The starting design is a 118-residue nanobody that sits against its target, a dinitrogenase iron-molybdenum cofactor biosynthesis domain-containing protein from Eubacteriales, using all three CDR loops and one face of its framework.

Target sequence: MKGNWRVAVASLDGKVVNEHFGRAKEFLIVDIAPDGTYTFLEKRPVARLCMSGDHSQESLEATVSALGDCAAVLVSRIGITAKRALEKNRISVFEQPDLIDSALSKLAKYFAKTNFTVPEE

Starting nanobody: QVQLVESGGGLVQAGGSLRLSCAASGFTFSIYLMAWFRRAPGKEREFVAAIRWRSGNTFYTDSVKGRFTISRDHAKNTVSLQMNSLRPEDTAVYYCVTNLEDEMASYWGQGTRVTVSA

Computed backbone of the complex, before any changes:
């Protein structure tokens, strides 16, 4: 049976995709069903990425690990190092500063249309 | 080609006001959302304000609530940002961004610089 697509959303207000990946203290975790409906699951706290120096690698690895059940992240912006780390761990990256409802609806259509496959463990 | 042209930036003293404008053209889909982001020197771009094109619903980051007002003009395909009670920390390049209906793409303007002196 084809499962849901789990998406981590970076949002400051739960309405707009308006947070940078590296600044997010938490992600909204959402499941998108094959029929295009979606369900909010939880707010998932993550280790804050410290941009003050070269120590962000451990925080990045912890954040990527915390999102390991996600097929994708939905953010307003993301740096190349974080994007590369997510993609290396088979988490697709969508930079889409949009209303969350709109972005999720568009993403559901994209997943269905492209036969998007979540990498299996 | 979708084009976004920002204007209205400049130098202003703290406590002053500026009005930014962004005109959108060159698209075949309807505008869904228009928004303003800003980038202060040495920092990442951050969200400022957004407006849902059809409904007029607005969204603001906490640091600008009560000081900034986003608005749209359907006839001109223009979004504006009225910035009042400006502070030095509002100094940034301000970018306009739009999303169109039925498209997983975002279109960004080139930015307009706002400098707020103490």
């Amino acid at each position: 049976m084809k499962g849901n697509w789990r998406v981590a959303v970076a949002s400051l207000d739960g309405k707009v995709v308006n947070e940078h990946f590296g600044r997010a203290k938490e992600f909204l975790i959402v499941d998108i069903a094959p029929d295009g409906t979606y369900t909010f699951l939880e707010k998932r706290p993550v280790a804050r990425l410290c941009m003050s120096g070269d120590h962000s690698q451990e925080s990045l690895e912890a954040t990527v690990s915390a999102l390991g059940d996600c097929a994708a992240v939905l953010v307003s912006r993301i740096g190349i190092t974080a994007k590369r780390a997510l993609e290396k761990n088979r988490i697709s990256v969508f930079e889409q500063p949009d209303l969350i409802d709109s972005a999720l609806s568009k993403l559901a259509k994209y997943f269905a249309k492209t036969n998007f496959t979540v990498p299996e463990e | 080609q979708v084009q976004l042209v920002e204007s209205g930036g400049g130098l202003v003293q703290a406590g002053g006001s500026l009005r930014l404008s962004c005109a959108a053209s060159g698209f075949t889909f309807s505008i869904y959302l228009m928004a303003w982001f800003r980038r202060a020197p040495g920092k990442e771009r951050e969200f400022v304000a957004a407006i849902r094109w059809r409904s007029g619903n607005t969204f603001y980051t906490d640091s600008v609530k009560g000081r900034f007002t986003i608005s749209r003009d359907h006839a001109k395909n223009t979004v504006s940002l009225q910035m009042n009670s400006l502070r030095p920390e509002d100094t940034a390049v301000y970018y306009c961004v739009t999303n169109l209906e039925d498209e997983m793409a975002s279109y960004w303007g080139q930015g307009t610089r706002v400098t707020v002196s103490a």

Residues are numbered sequentially along each chain, without an antibody numbering scheme. At the center of the site is the target loop running from Q96 to L99. The nanobody gathers around it with Y32 and L33 from CDR1, R52 and F59 from CDR2, and N99 and S106 from CDR3. CDR3 also reaches the adjoining target helix, where its M104 lies against K106 and L107 and its D102 forms a salt bridge with K109. Framework residues F37, E44, F47 and W108 extend the interface to the target loops around V16, H20 and R77.

Each mutant is made from, and compared with, the best design so far, called the current lead. All structures and outcomes here are computed rather than measured, with binding predicted from a model's score for the interface.

## E103H in CDR3

E103H is predicted to be strongly deleterious. In the starting design, the nanobody's E103 hydrogen bonds to target K106 through its backbone. With histidine there, the model cannot place the nanobody reliably, so there are no new contacts to compare. Histidine has the same backbone atoms to offer, which suggests a side-chain effect, perhaps the loss of negative charge near a helix bearing lysines. The starting design remains the current lead.

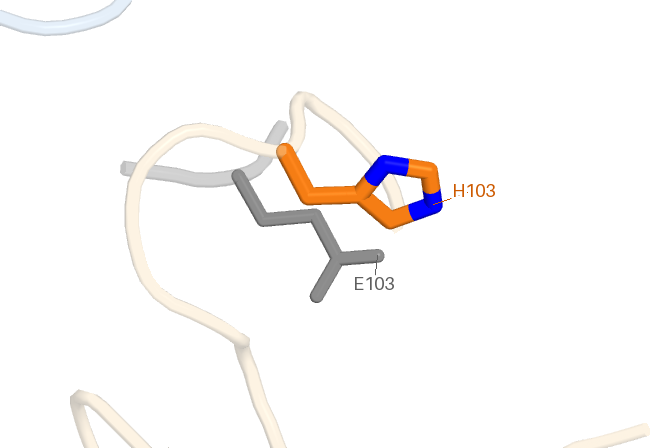
Close-up of E103H, with the old side chain in gray and the new one in orange; target residues, blue in these views, are too distant to appear here. These views use one predicted model apiece and draw its polar contacts as dashes; the text goes by what most predictions agree on, which may be fewer bonds.

## Y32Q in CDR1

With Y32Q, predicted affinity is much higher. The tyrosine rested against target D98, L99 and S102, while the glutamine touches L99 and S102 and lets go of D98. Elsewhere, the nanobody's R52 gains a salt bridge with target D101.

A slimmer, flexible polar side chain may suit the junction of loop and helix better than an aromatic ring, allowing CDR2 to settle into that charge pair. Y32Q is carried forward, and this mutant becomes the current lead.

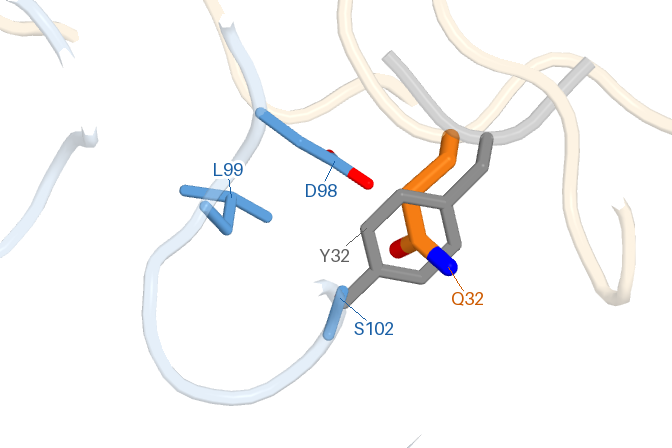
Y32Q beside target residues D98, L99 and S102.

## N99K in CDR3

N99K comes out far behind in the prediction. The nanobody's asparagine lies against target D98 and hydrogen bonds to the backbone of target P97, but the lysine mutant has no dependable binding pose. A positive charge beside an aspartate can look attractive, yet lysine is long, and there may be too little room for it so close to the central loop.

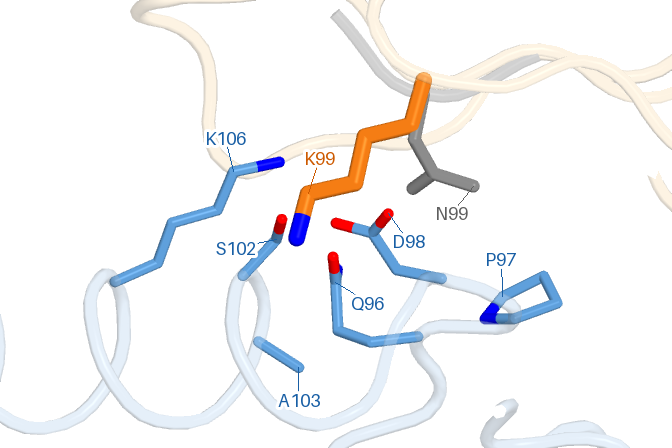
N99K laid onto the earlier design's pose, with target Q96, P97, D98, S102, A103 and K106.

## E103D in CDR3

E103D is inferior to the current lead by the score. Aspartate keeps both the negative charge and the backbone hydrogen bond to target K106, while the nanobody's Q32 loses touch with target L99. Charge alone therefore seems insufficient at this position. Glutamate's extra length may matter, though the local contacts do not show how.

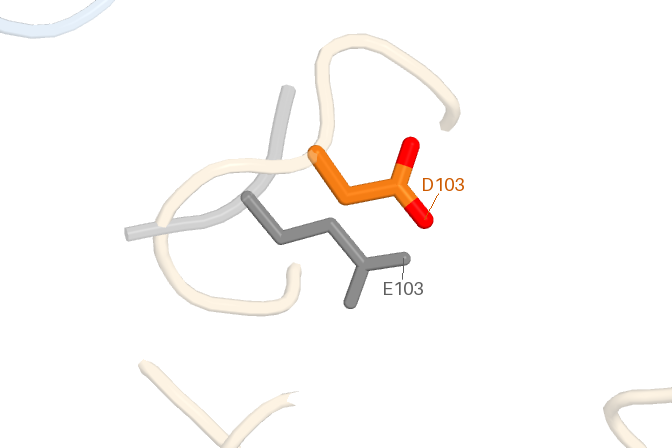
E103D, with no target residue near enough to be drawn.

## F59M in CDR2

Predicted affinity is much lower with F59M. The phenylalanine sits against target K15, V16 and L99, spanning two loops, and with methionine the model no longer settles on a trustworthy complex. Methionine is also hydrophobic, so the likely difference is shape: a flat, rigid ring can cover this patch in a way that a flexible chain may not.

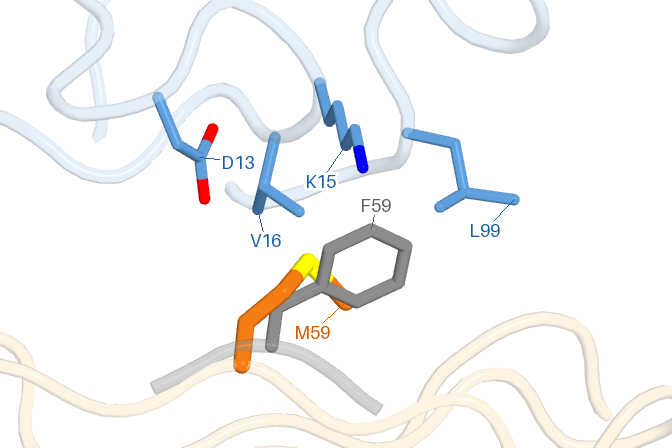
F59M with target D13, K15, V16 and L99.

## E103A in CDR3

The E103A mutant comes out behind in the prediction. As with aspartate, the backbone hydrogen bond to target K106 survives, and the contact between nanobody Q32 and target L99 disappears. Histidine, aspartate and alanine all fall short of glutamate, so its combination of reach and charge may help to position CDR3, even without a direct side-chain contact.

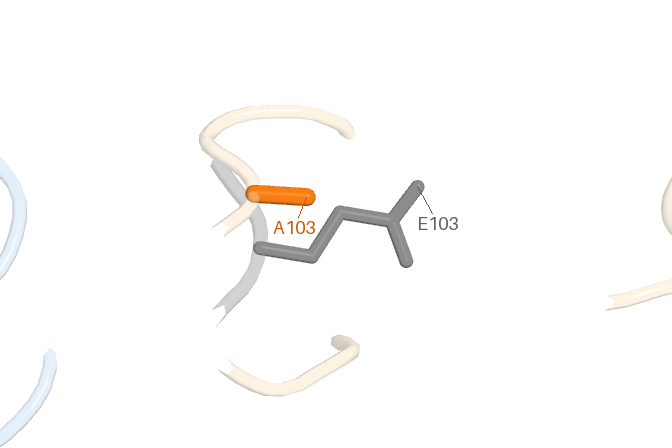
E103A, with no target residue within drawing range.

## F59D in CDR2

F59D is predicted to be severely deleterious. The ring that covered target K15, V16 and L99 is gone, and the model finds no convincing arrangement of the two proteins. Aspartate could in principle pair with the lysine, but it offers little to the valine and leucine. Together with F59M, this points to a need for a broad aromatic surface.

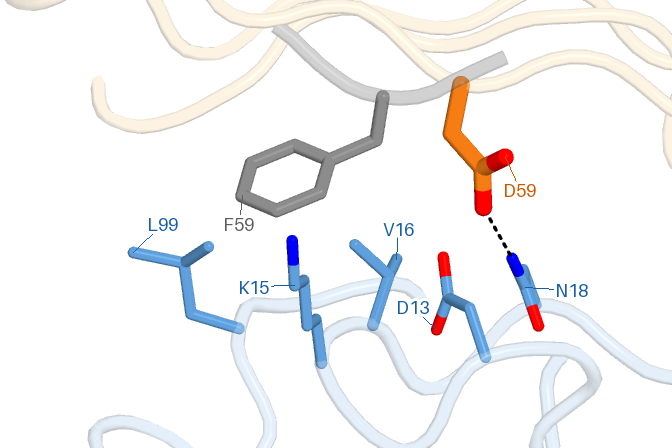
F59D among target D13, K15, V16, N18 and L99.

## L33M in CDR1

L33M is superior by the score. Leucine touched target D98 and L99, and methionine keeps both while also reaching P97. In exchange, nanobody Q32 slips away from target L99, and nanobody N99 loses its hydrogen bond to the target's P97 backbone.

The longer, unbranched side chain plausibly follows the contour of the central loop well enough to outweigh those losses. The current lead now carries Y32Q and L33M.

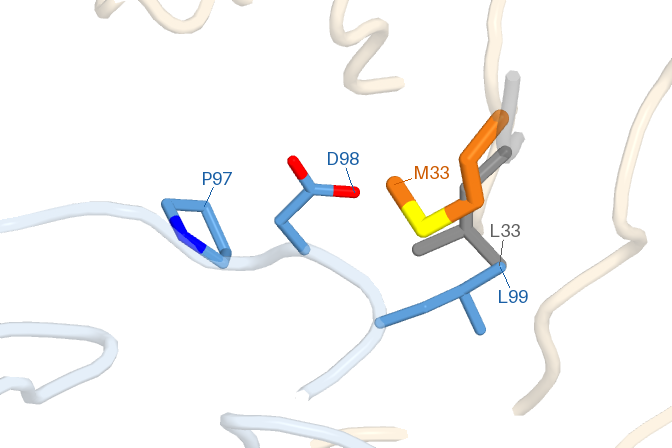
L33M against target P97, D98 and L99.

## N99S in CDR3

N99S is predicted to be beneficial. In the current lead, the asparagine hydrogen bonds to target Q96 and rests on target D98. Serine stays against D98 and makes its hydrogen bond there instead. The nanobody also gains packing elsewhere, with its F37 meeting target N18 and its V97 meeting target P97.

A small polar residue may let the surfaces draw closer, a reading that also fits the poor result for lysine. N99S joins Y32Q and L33M in the current lead.

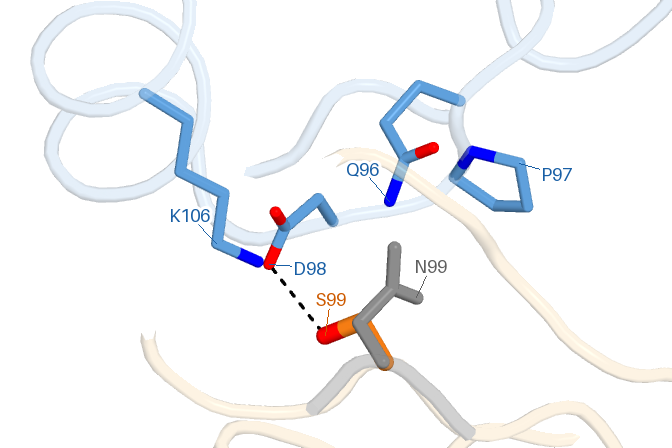
N99S with target Q96, P97, D98 and K106.

## M33A in CDR1

M33A lowers predicted affinity. In the current lead, the methionine lies along target D98 and L99, whereas alanine reaches only L99. A lone methyl group probably leaves this part of the interface underfilled. With methionine ahead of both leucine and alanine, the position appears to reward hydrophobic reach.

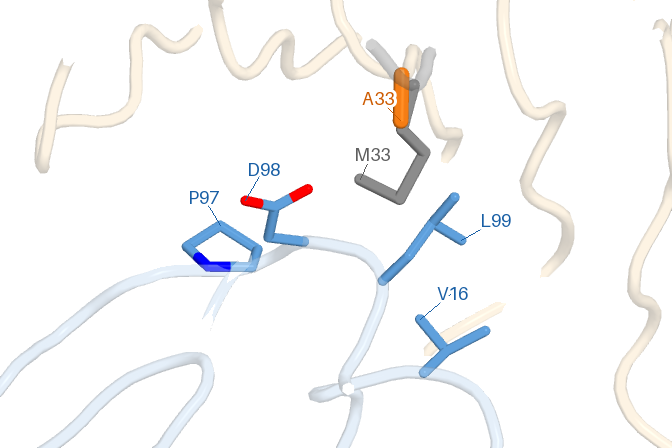
M33A near target V16, P97, D98 and L99.

## A50E in CDR2

By the score, A50E is inferior to the current lead. The alanine only grazes target V16, while glutamate brings a negative charge close to target D98, and the nanobody shifts. Its Q32 leaves target S102 to pack and hydrogen bond with target K106, its M33 loses target L99, and its E44 picks up target R23.

Repulsion between the carboxylates is a likely cause, perhaps along with the added bulk. The contacts gained in the shifted pose do not appear to compensate.

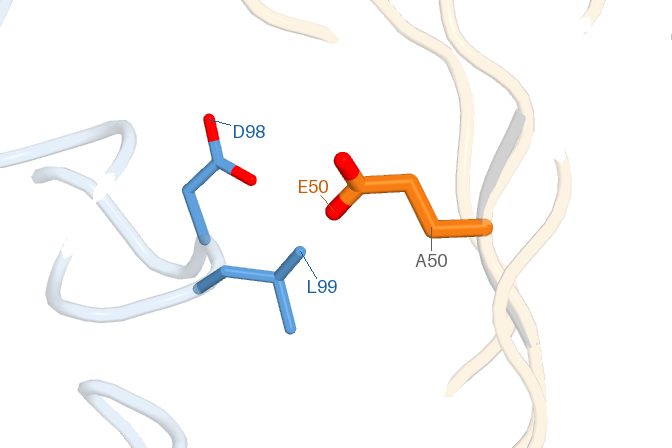
A50E with target D98 and L99, the earlier nanobody laid onto the new pose.

## L100F in CDR3

L100F is predicted to be neutral. Either residue hydrogen bonds to target K106 through its backbone, which may be why this side-chain swap matters so little. Nanobody Q32 regains contact with target L99, and nanobody S106 adds a hydrogen bond to the backbone of target P97, but these bring no clear advantage. The current lead keeps leucine.

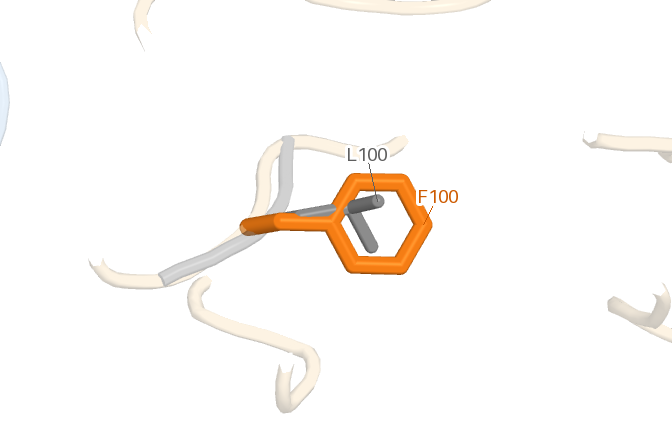
L100F, with no target residue close enough to show.

## M104F in CDR3

Predicted affinity is about the same with M104F. Like methionine, phenylalanine nestles against target F94, Q96, K106 and L107, between a strand and the helix. Nearby, nanobody S106 gains hydrogen bonds to target Q96 and the P97 backbone. This patch seems to accept either large hydrophobic side chain, and the change is not carried forward.

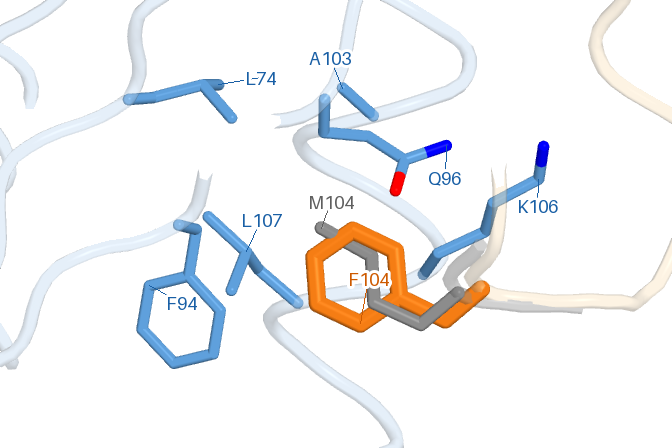
M104F surrounded by target L74, F94, Q96, A103, K106 and L107.

## A105S in CDR3

A105S comes out level with the current lead in the prediction. Alanine and serine make the same backbone hydrogen bond to target Q96, and the added hydroxyl finds no new partner on the target. Alanine stays.

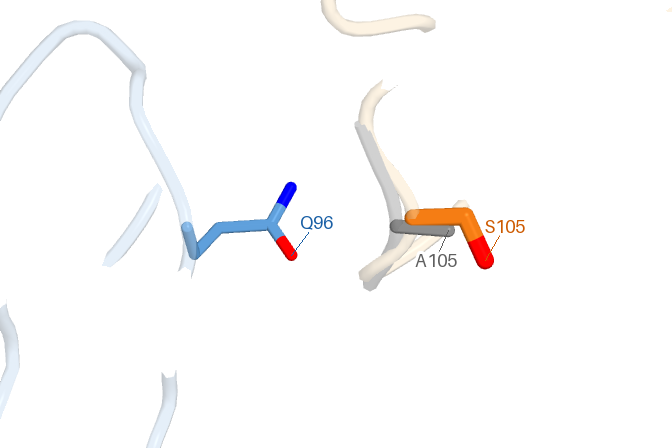
A105S next to target Q96.

## Q32S in CDR1

The score barely distinguishes Q32S from the current lead. Glutamine both packs and hydrogen bonds with target S102, and serine retains just the hydrogen bond. Meanwhile, nanobody S99 moves its hydrogen bond from target D98 to the P97 backbone, and nanobody E44 comes into contact with target R23. A smaller polar residue seems sufficient here, but with no clear gain, glutamine is retained.

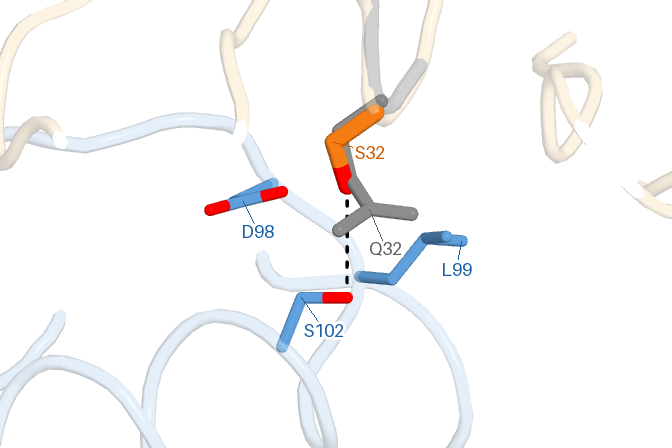
Q32S with target D98, L99 and S102.

## Q32V in CDR1

Q32V leaves predicted affinity essentially unchanged. Valine gives up the contacts with target S102 and leans on target L99, while nanobody F59 loses its own contact with that leucine. The hydrogen bond to S102 thus looks dispensable. Since glutamine, serine and valine perform alike, the benefit of Y32Q probably comes mostly from removing the bulky tyrosine. The current lead stands.

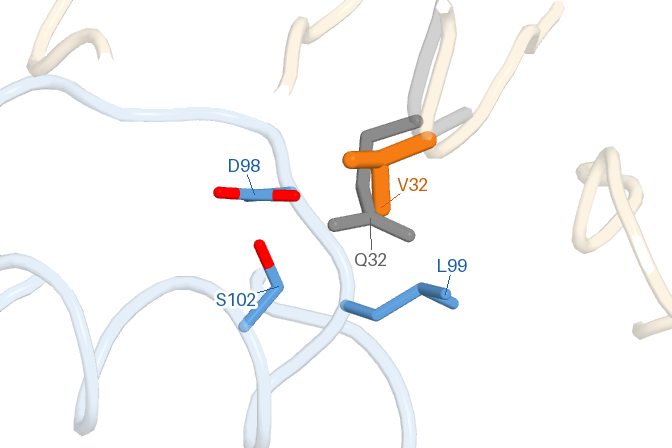
Q32V alongside target D98, L99 and S102.

## The best design and what the target favors

The best design overall carries Y32Q, L33M and N99S. Its predicted affinity is much higher than that of the starting nanobody, and its interface is modelled with confidence.

Final nanobody: QVQLVESGGGLVQAGGSLRLSCAASGFTFSIQMMAWFRRAPGKEREFVAAIRWRSGNTFYTDSVKGRFTISRDHAKNTVSLQMNSLRPEDTAVYYCVTSLEDEMASYWGQGTRVTVSA

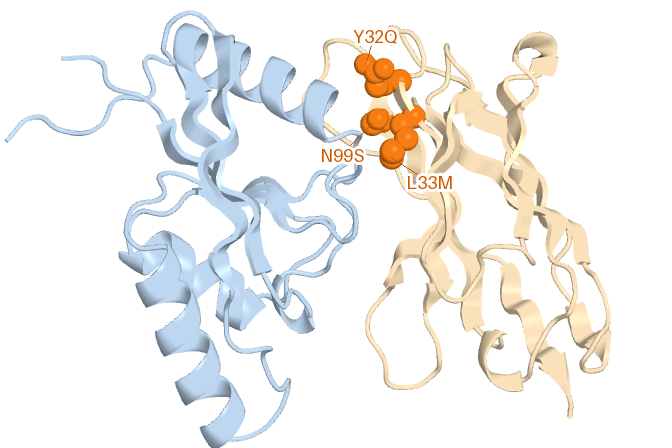
The whole final complex, with the target in pale blue, the nanobody in pale orange and the side chains changed by Y32Q, L33M and N99S as orange spheres.

The predictions favor a close, uncrowded fit around the target's Q96 to L99 loop. On the nanobody, that means a small or medium side chain at position 32, a long and flexible hydrophobic one at 33, and a small polar one at 99. Phenylalanine is strongly preferred over the alternatives tried at 59, where it links target L99 with K15 and V16.

Along the target helix, the favored design pairs its R52 with target D101 and its D102 with target K109, although neither nanobody residue was varied. It keeps glutamate at 103 and a large hydrophobic residue, methionine or phenylalanine, at 104. Nanobody positions 100 and 105 make their contacts through the backbone and tolerate the swaps tried. The framework aromatics F37, F47 and W108, also untested, supply further packing.

The changes to avoid in the nanobody, according to the predictions, are tyrosine at 32, trimming 33 to alanine, lysine at 99, losing the ring at 59, replacing the glutamate at 103, and placing a glutamate at 50, close to the target's D98.